Target, methylmalonyl-CoA mutase from the Terrabacteria group (possibly a single domain of it): MNKRIKVVMAKLGLDIHWRGAVAVSRLLRDAGMEVVYLGNQFPEAIVSAAIQEGADVVGLSTLGGNHLTLGPKVVRLLRDQGMDDVMVLMGGVIPPDDFPALKKAGITEVFGPETTIEEIVNCIHDGIKLRESVS

Starting design, a 65-residue minibinder: PKIRYINLDSEADLRELDRLFERFNALLAERGSVMMRMYIRPADGRPPDTVSVQMLDENGEAIPV

Computed backbone of the complex, before any changes:
């Protein structure tokens, strides 16, 4: 059975810039994934959508400012709902000095502006493959 | 209509999508509990650049787009 990978994509908080996130979403779809883009949203609504859509991946895009607060909150809320298997990825304008703290908080991977779509796709595929092999 | 279909390769449809996001952001600022659902899926008999857009209210009910 070839279940497609489901991605919920959102801009964190009040960031209204949709074009970049939609562009990434189209590229993930071209790689065979199903993507639901939520627009700009807060963690509670993102997690609710992830549950409703049966997401394998939550992709968070931000222009910075509250990524150290809102990113980890998404991870905590997913864990609270028993969705420990969902990968949380972050990208956008995030200071590299903040990457270790985000990863320590449970963000699977943080991507900088030089990241290629192939790197993101490979990260998702590797994470799903690891999830299927663990138990 | 509660579902809008947007062709991402059409300039007219991209302008409509801009208007949909402007409306979404205005509603979010006013009500604080509006959700976008833009489904970007591999082709299912549709052109691959066509996406479907919904907006949901605070009760999870679809609202006109």
């Amino acid at each position: 059975m070839n279940k497609r990978i489901k991605v919920v994509m959102a801009k964190l908080g009040l960031d209204i810039h949709w074009r970049g996130a939609v562009a990434v979403s189209r590229l993930l779809r071209d790689a065979g994934m199903e993507v639901v883009y939520l627009g700009n949203q807060f963690p509670e609504a993102i997690v609710s959508a992830a549950i409703q859509e049966g997401a394998d991946v939550v992709g968070l895009s931000t222009l910075g400012g509250n990524h150290l607060t809102l990113g980890p909150k998404v991870v905590r809320l997913l864990r609270d709902q028993g969705m420990d298997d969902v990968m949380v990825l972050m990208g956008g304008v995030i200071p590299p000095d903040d990457f270790p703290a985000l990863k320590k908080a449970g963000i699977t991977e943080v991507f900088g502006p030089e990241t290629t779509i192939e790197e993101i796709v490979n990260c998702i595929h590797d994470g799903i493959k690891l999830r299927e092999s663990v138990s | 209509p509660k579902i809008r279909y947007i062709n991402l390769d059409s300039e007219a449809d991209l302008r409509e999508l801009d208007r949909l996001f402007e409306r979404f952001n205005a509603l979010l600022a006013e009500r604080g509990s509006v959700m976008m659902r833009m489904y970007i899926r591999p082709a299912d008999g549709r052109p691959p650049d066509t996406v479907s857009v919904q907006m949901l209210d605070e009760n999870g009910e679809a609202i006109p787009v």

The site centers on the target's strand from E34 to Y37, which has the helix carrying S25 and R29 on one side and the helix carrying Q52 and E53 on the other. The binder's second strand pairs with that strand through backbone hydrogen bonds, while its first helix lies against target W18, Y37 and N40.

Nothing here is measured in a lab: every structure and every effect on binding is a computed prediction. Each variant is built on the best design so far, the template, and compared with it.

## Variant 1: N25->D

What N25->D does, in the prediction, is leave binding about as it was. Binder N25, in the first helix, packs against target I16 and hydrogen-bonds to target N40. Aspartate loses the packing but keeps the bond, which its similar size and oxygen acceptors probably allow. The template retains N25.

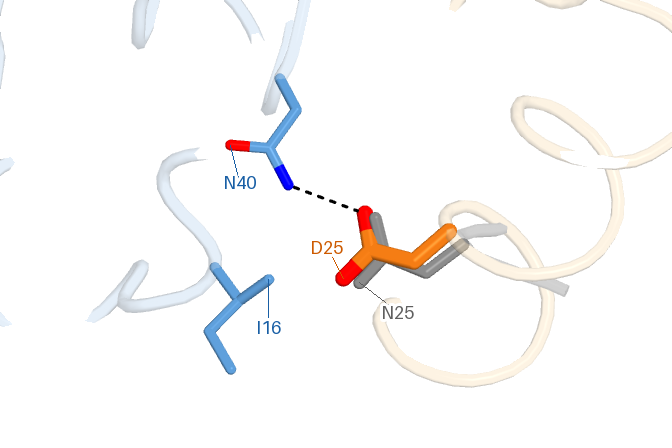
Binder N25->D beside target I16 and N40, with the old side chain gray, the new one orange and target residues blue. In every panel, a dashed line is a polar contact in that particular model; the text follows the consensus of the predictions, so the two can differ.

## Variant 2: Y5->L, L17->F, D49->N

Put simply, Y5->L, L17->F and D49->N together make the binder stick far less tightly in the model. Binder position 5, in the first strand, has no lasting contact either way, and position 17 stays against target W18. In a binder loop, D49 trades salt bridges with target R26 and R29 for hydrogen bonds. Losing that charge may matter in this pose, but the mutations cannot be separated here.

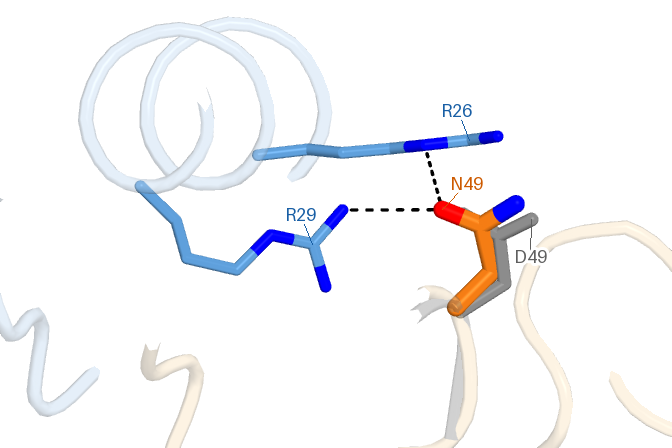
Binder D49->N with target R26 and R29.

## Variant 3: L17->F

Next to the template, the L17->F variant is predicted to bind worse. The ring still meets target W18, but its helix neighbors rearrange: binder F21 leaves target Y37 for I16 and G39, and binder F24 loses G39. In this pose, the extra bulk seems to disturb the helix's packing.

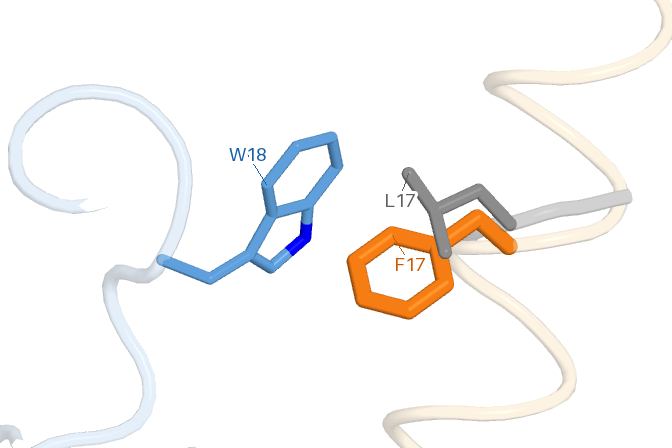
Binder L17->F with target W18.

## Variant 4: V34->P

With V34->P, predicted affinity rises. Binder V34, in the loop before the second strand, makes a backbone hydrogen bond to target Q41, whereas proline only grazes target Q41 and A45. Proline restricts the backbone, which may explain why the whole binder settles differently. Binder L8 moves from target R26 to S25 and R29, binder D9 switches its salt bridge from R26 to R29, and binder L17 leaves target W18 for A21. This variant becomes the template.

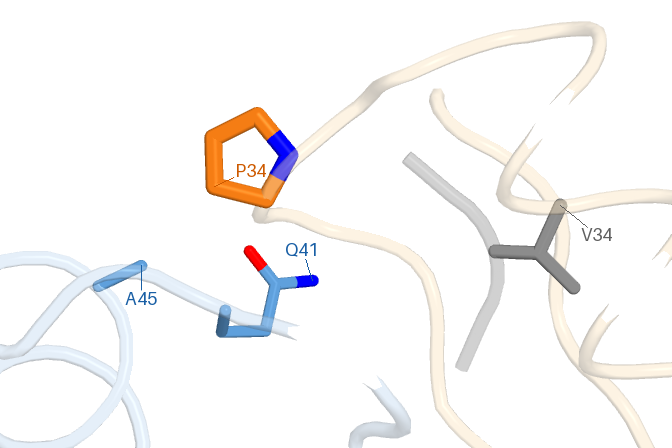
Binder V34->P with target Q41 and A45, the old binder overlaid on the new pose.

## Variant 5: D18->E

Summed up briefly, the prediction for D18->E is much worse. Binder D18, in the first helix, rests against target A21. The longer glutamate forms a salt bridge with target R19, but the pose shifts, and binder L8 and D9 lose their hold on the target helix. In this template, the new ion pair apparently comes at the expense of a better placement.

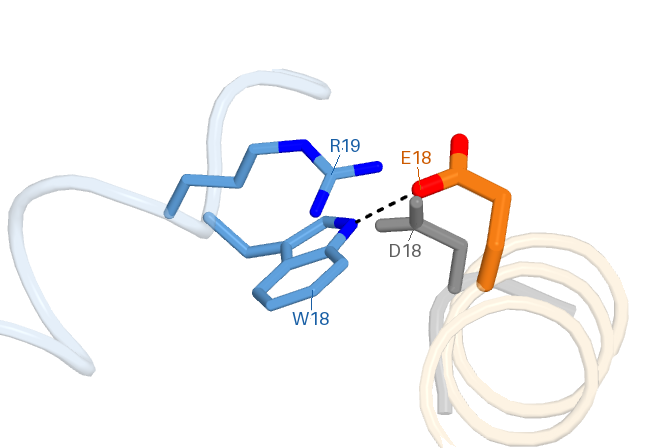
Binder D18->E with target W18 and R19, the old binder overlaid on the new pose.

## Variant 6: R41->N

The modelled effect of R41->N is a large drop in binding. Binder R41, in the second strand, lies against target E34, while the short asparagine touches target R29 instead. The binder slides back toward target W18 and R26, breaking the L8 and D9 contacts with R29. A long, positive side chain beside E34 may help hold the strand in place.

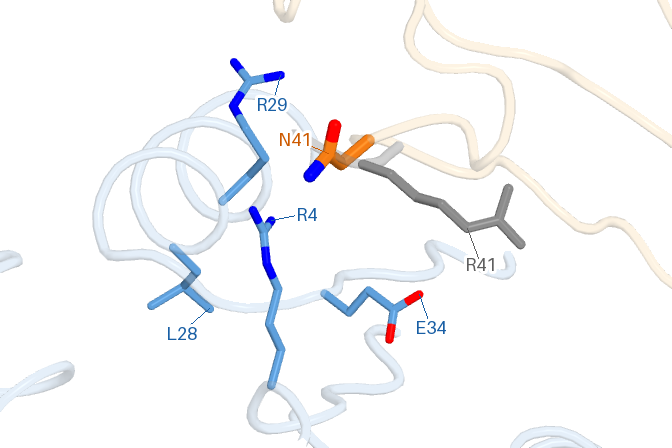
Binder R41->N with target R4, L28, R29 and E34.

## Variant 7: F21->Y, E22->D, D44->Y

F21->Y, E22->D and D44->Y together are expected to loosen the binder's grip. Binder F21 packs against target G20, V24 and Y37; tyrosine keeps Y37 and meets A21, but loses the others. Binder position 22 makes no lasting contact. In a binder loop, Y44 only brushes target R4, where D44 forms a salt bridge. Either the altered packing or the missing charge could be responsible.

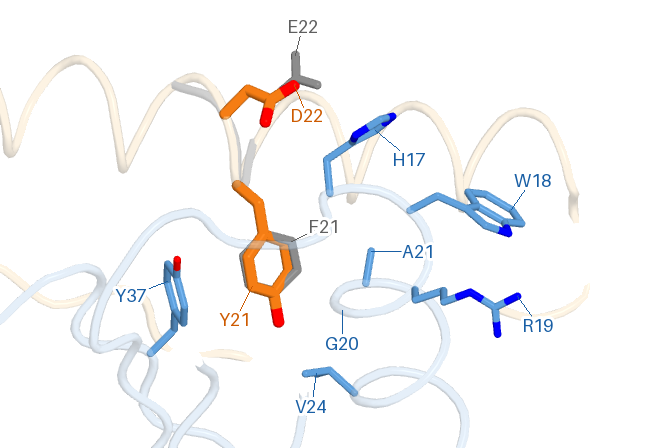
Binder F21->Y and E22->D near target A21, V24 and Y37.

## Variant 8: D9->L

Compared with the template, the D9->L variant is predicted to bind far worse. Leucine cannot keep the salt bridge between this binder loop and target R29, and makes a backbone hydrogen bond to target R26 instead. The pose shifts, pulling binder L8 and L17 from their places on the target helix. The aspartate probably helps position the loop.

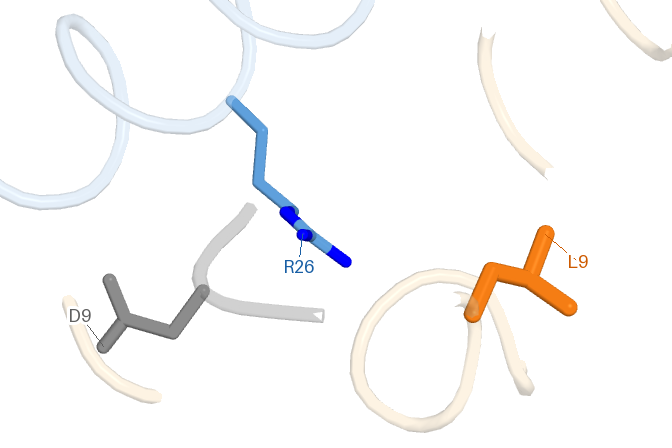
Binder D9->L with target R26, the old binder overlaid on the new pose.

## Variant 9: F21->E

Under F21->E, computed affinity falls sharply. Glutamate touches target A21 and Y37 but loses G20 and V24. Binder L17 also loses target A21, and binder I40 loses target V24. A charged group is likely a poor substitute for a ring on this largely nonpolar patch.

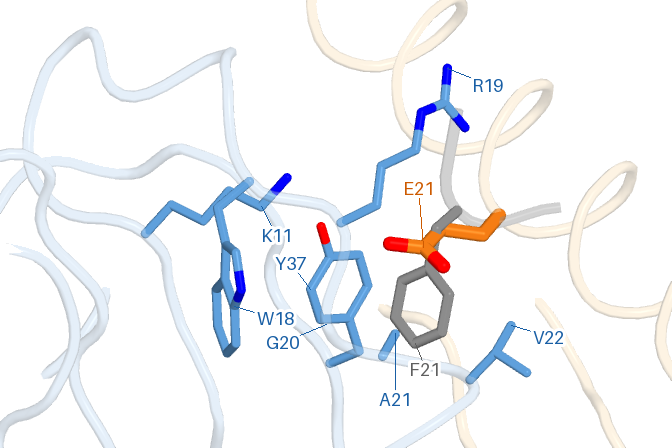
Binder F21->E near target G20, A21 and Y37.

## Variant 10: L8->F, D18->F, D44->E

For L8->F, D18->F and D44->E, the computed verdict is much worse. Binder F8 loses the leucine's packing against target S25 and R29, and binder E44 loses the salt bridge to target R4. Binder F18 spreads over target A21, V22 and Y37, yet the pose shifts and binder L17, F21 and F24 all shed contacts. The new packing does not appear to repay those losses.

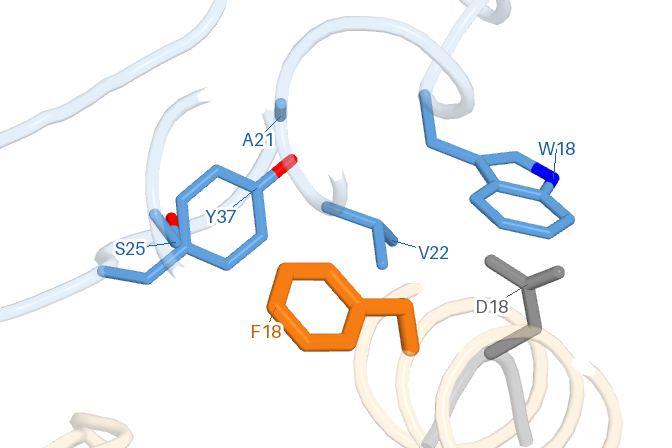
Binder D18->F near target A21, V22 and Y37, the old binder overlaid on the new pose.

## Variant 11: E22->R, M38->L, Y39->V

What E22->R, M38->L and Y39->V do is reduce predicted binding. Binder position 22 again has no lasting contact. In the second strand, L38 preserves the methionine's packing and backbone bond with target Y37. Binder V39 still touches target V36 but cannot reach E53, to which the tyrosine hydrogen-bonds. That loss is a plausible cause, though it is not tested alone.

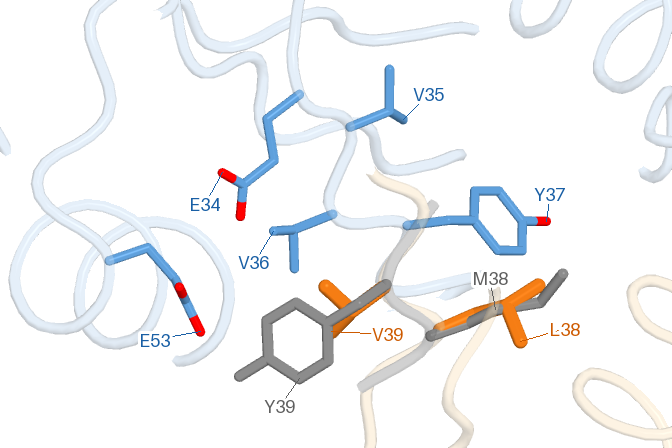
Binder M38->L and Y39->V with target V36, Y37 and E53.

## Variant 12: R37->Q

Put simply, R37->Q makes the modelled binder stick far less tightly. From the second strand, binder R37 lies along target V36, L38 and A49, hydrogen-bonds to Q52 and forms a salt bridge with E53. Glutamine keeps only V36. Arginine seems to suit this spot because its long stem covers nonpolar surface while its charged tip reaches the polar residues beyond.

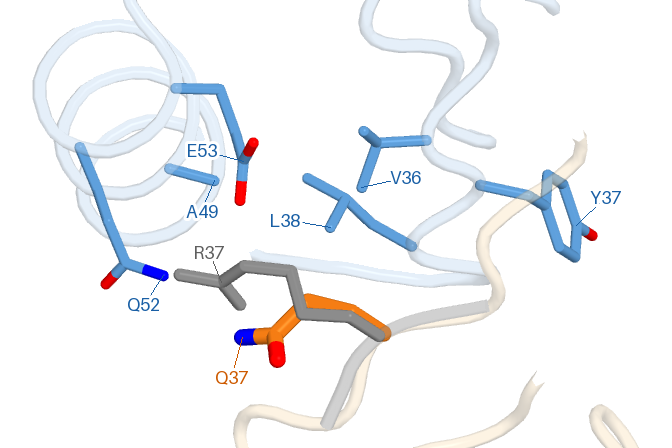
Binder R37->Q with target V36, L38, A49, Q52 and E53.

## Variant 13: L17->F, M35->N, T50->S

Next to the template, the variant with L17->F, M35->N and T50->S is predicted to bind about equally well. Binder position 17 now faces target A21, and the ring extends its packing to V24 and S25. In the binder's loop, N35 loses a faint contact with target Q52, while position 50, in the third strand, has no lasting contact. Phenylalanine appears easier to accommodate here than against target W18. The template is unchanged.

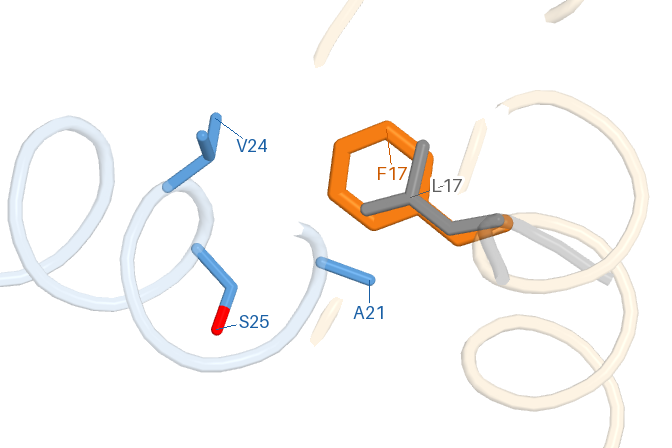
Binder L17->F with target A21, V24 and S25.

## Variant 14: D18->Q, F21->I, R37->I

With D18->Q, F21->I and R37->I, predicted affinity falls steeply. Binder Q18 adds a hydrogen bond to the backbone of target A21, but binder I21 loses target G20 and V24. Binder I37 merely skims its neighbors, without the bonds to target Q52 and E53. The result fits the earlier losses at positions 21 and 37, though their shares are unknown.

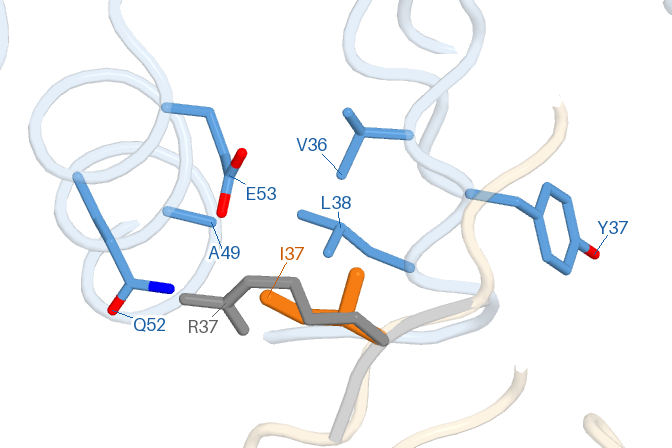
Binder R37->I with target V36, L38, Q52 and E53.

## Variant 15: L17->F, D18->E, D49->N

In a word, the prediction for L17->F, D18->E and D49->N is better. Binder F17 covers target A21, V24 and S25. Binder E18 only grazes A21, and N49 stays against target R29 without the salt bridge. Each mutation has appeared in a losing variant, so context evidently matters: the ring may steady the pose that glutamate alone upset. The contacts do not settle which deserves credit, and all three enter the template.

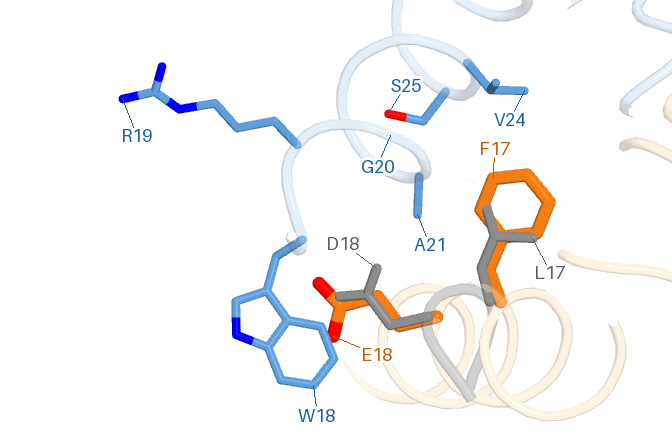
Binder L17->F and D18->E near target A21, V24 and S25.

## Variant 16: S33->H

What S33->H does in the model is greatly reduce binding. Binder S33, next to the loop proline, makes a backbone hydrogen bond to target Q41; histidine makes no lasting contact. The pose shifts, dislodging binder L8 and F17 and bringing binder R15 near the like-charged target R26. The loop may need a small residue here.

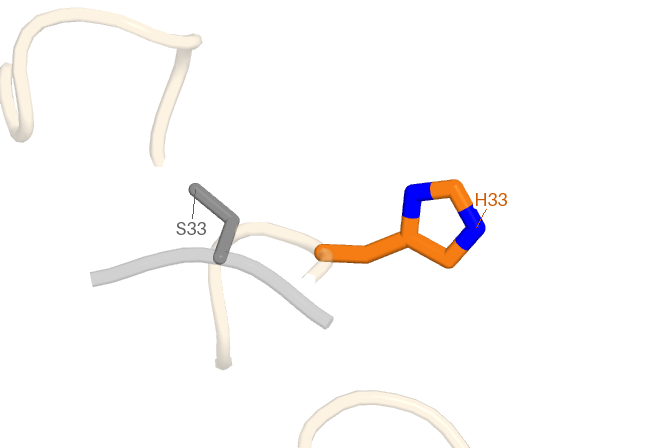
Close-up of binder S33->H, with no target residue near enough to draw.

## Variant 17: L8->M, Y39->E, R41->Y

Together, L8->M, Y39->E and R41->Y are predicted to make the binder stick far less tightly. No reliable pose emerges, so the new contacts are unknown. In the template, binder L8 packs against target S25 and R29, Y39 bonds to target E53, and R41 lies against target E34. Glutamate near E53 could be repelled, but that is only an inference.

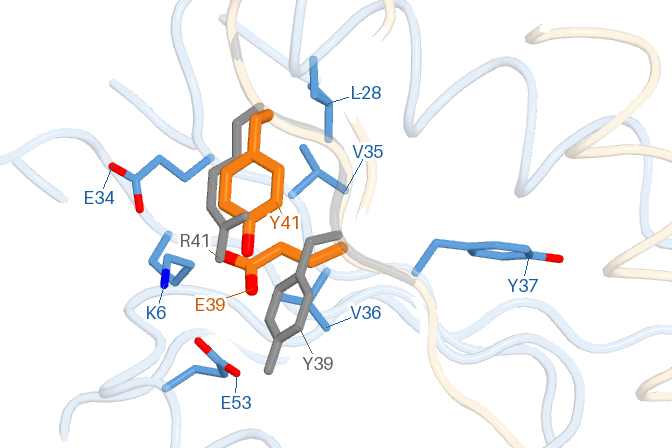
Binder Y39->E and R41->Y near target E34, V36 and E53.

## Variant 18: P42->L

Against the template, the P42->L variant is predicted to bind far worse. Binder P42, late in the second strand, packs against target R4, L28 and E34. Leucine keeps R4 and L28 but swaps E34 for G32, and binder L8 loses target R29. These modest changes do not fully explain the drop; proline's rigidity may matter.

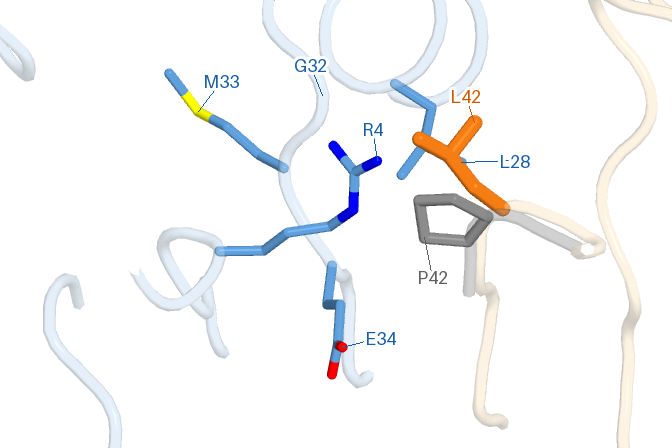
Binder P42->L with target R4, L28, G32 and E34.

## The final design

The best design is variant 15, which carries L17->F, D18->E, V34->P and D49->N. Its modelled interface is confident, and it is predicted to bind far better than the start.

Final sequence: PKIRYINLDSEADLREFERLFERFNALLAERGSPMMRMYIRPADGRPPNTVSVQMLDENGEAIPV

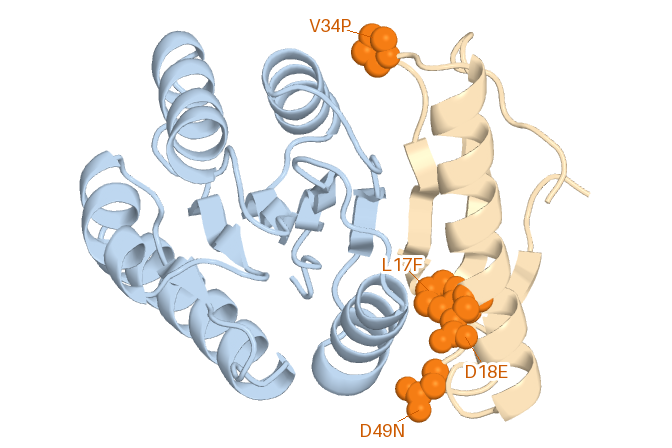
The final complex, with the target pale blue, the binder pale orange and side chains that differ from the start as orange spheres.

## What this target wants

The predictions favor a binder strand paired with the target's, with binder M38 and I40 making backbone bonds to target Y37 and V35. Along it, they favor arginine at 37 reaching target Q52 and E53, a long positive side chain at 41 beside target E34, and proline at 42. Tyrosine at 39 and aspartate at 44 also look useful, against target E53 and R4, though neither is tested alone.

On the binder's helix, they favor phenylalanine at 21 over target A21, V24 and Y37, with another at 17 in the final pose and combination. In the loops, serine at 33 and proline at 34 appear to set the placement, and leucine at 8 rests on target S25 and R29.

The changes to avoid are a charge at 21, bulk at 33, leucine at 9 and shorter, neutral side chains at 37 or 41. Above all, the predictions argue against gaining a local contact at the cost of pulling the binder off the target helix from A21 to R29.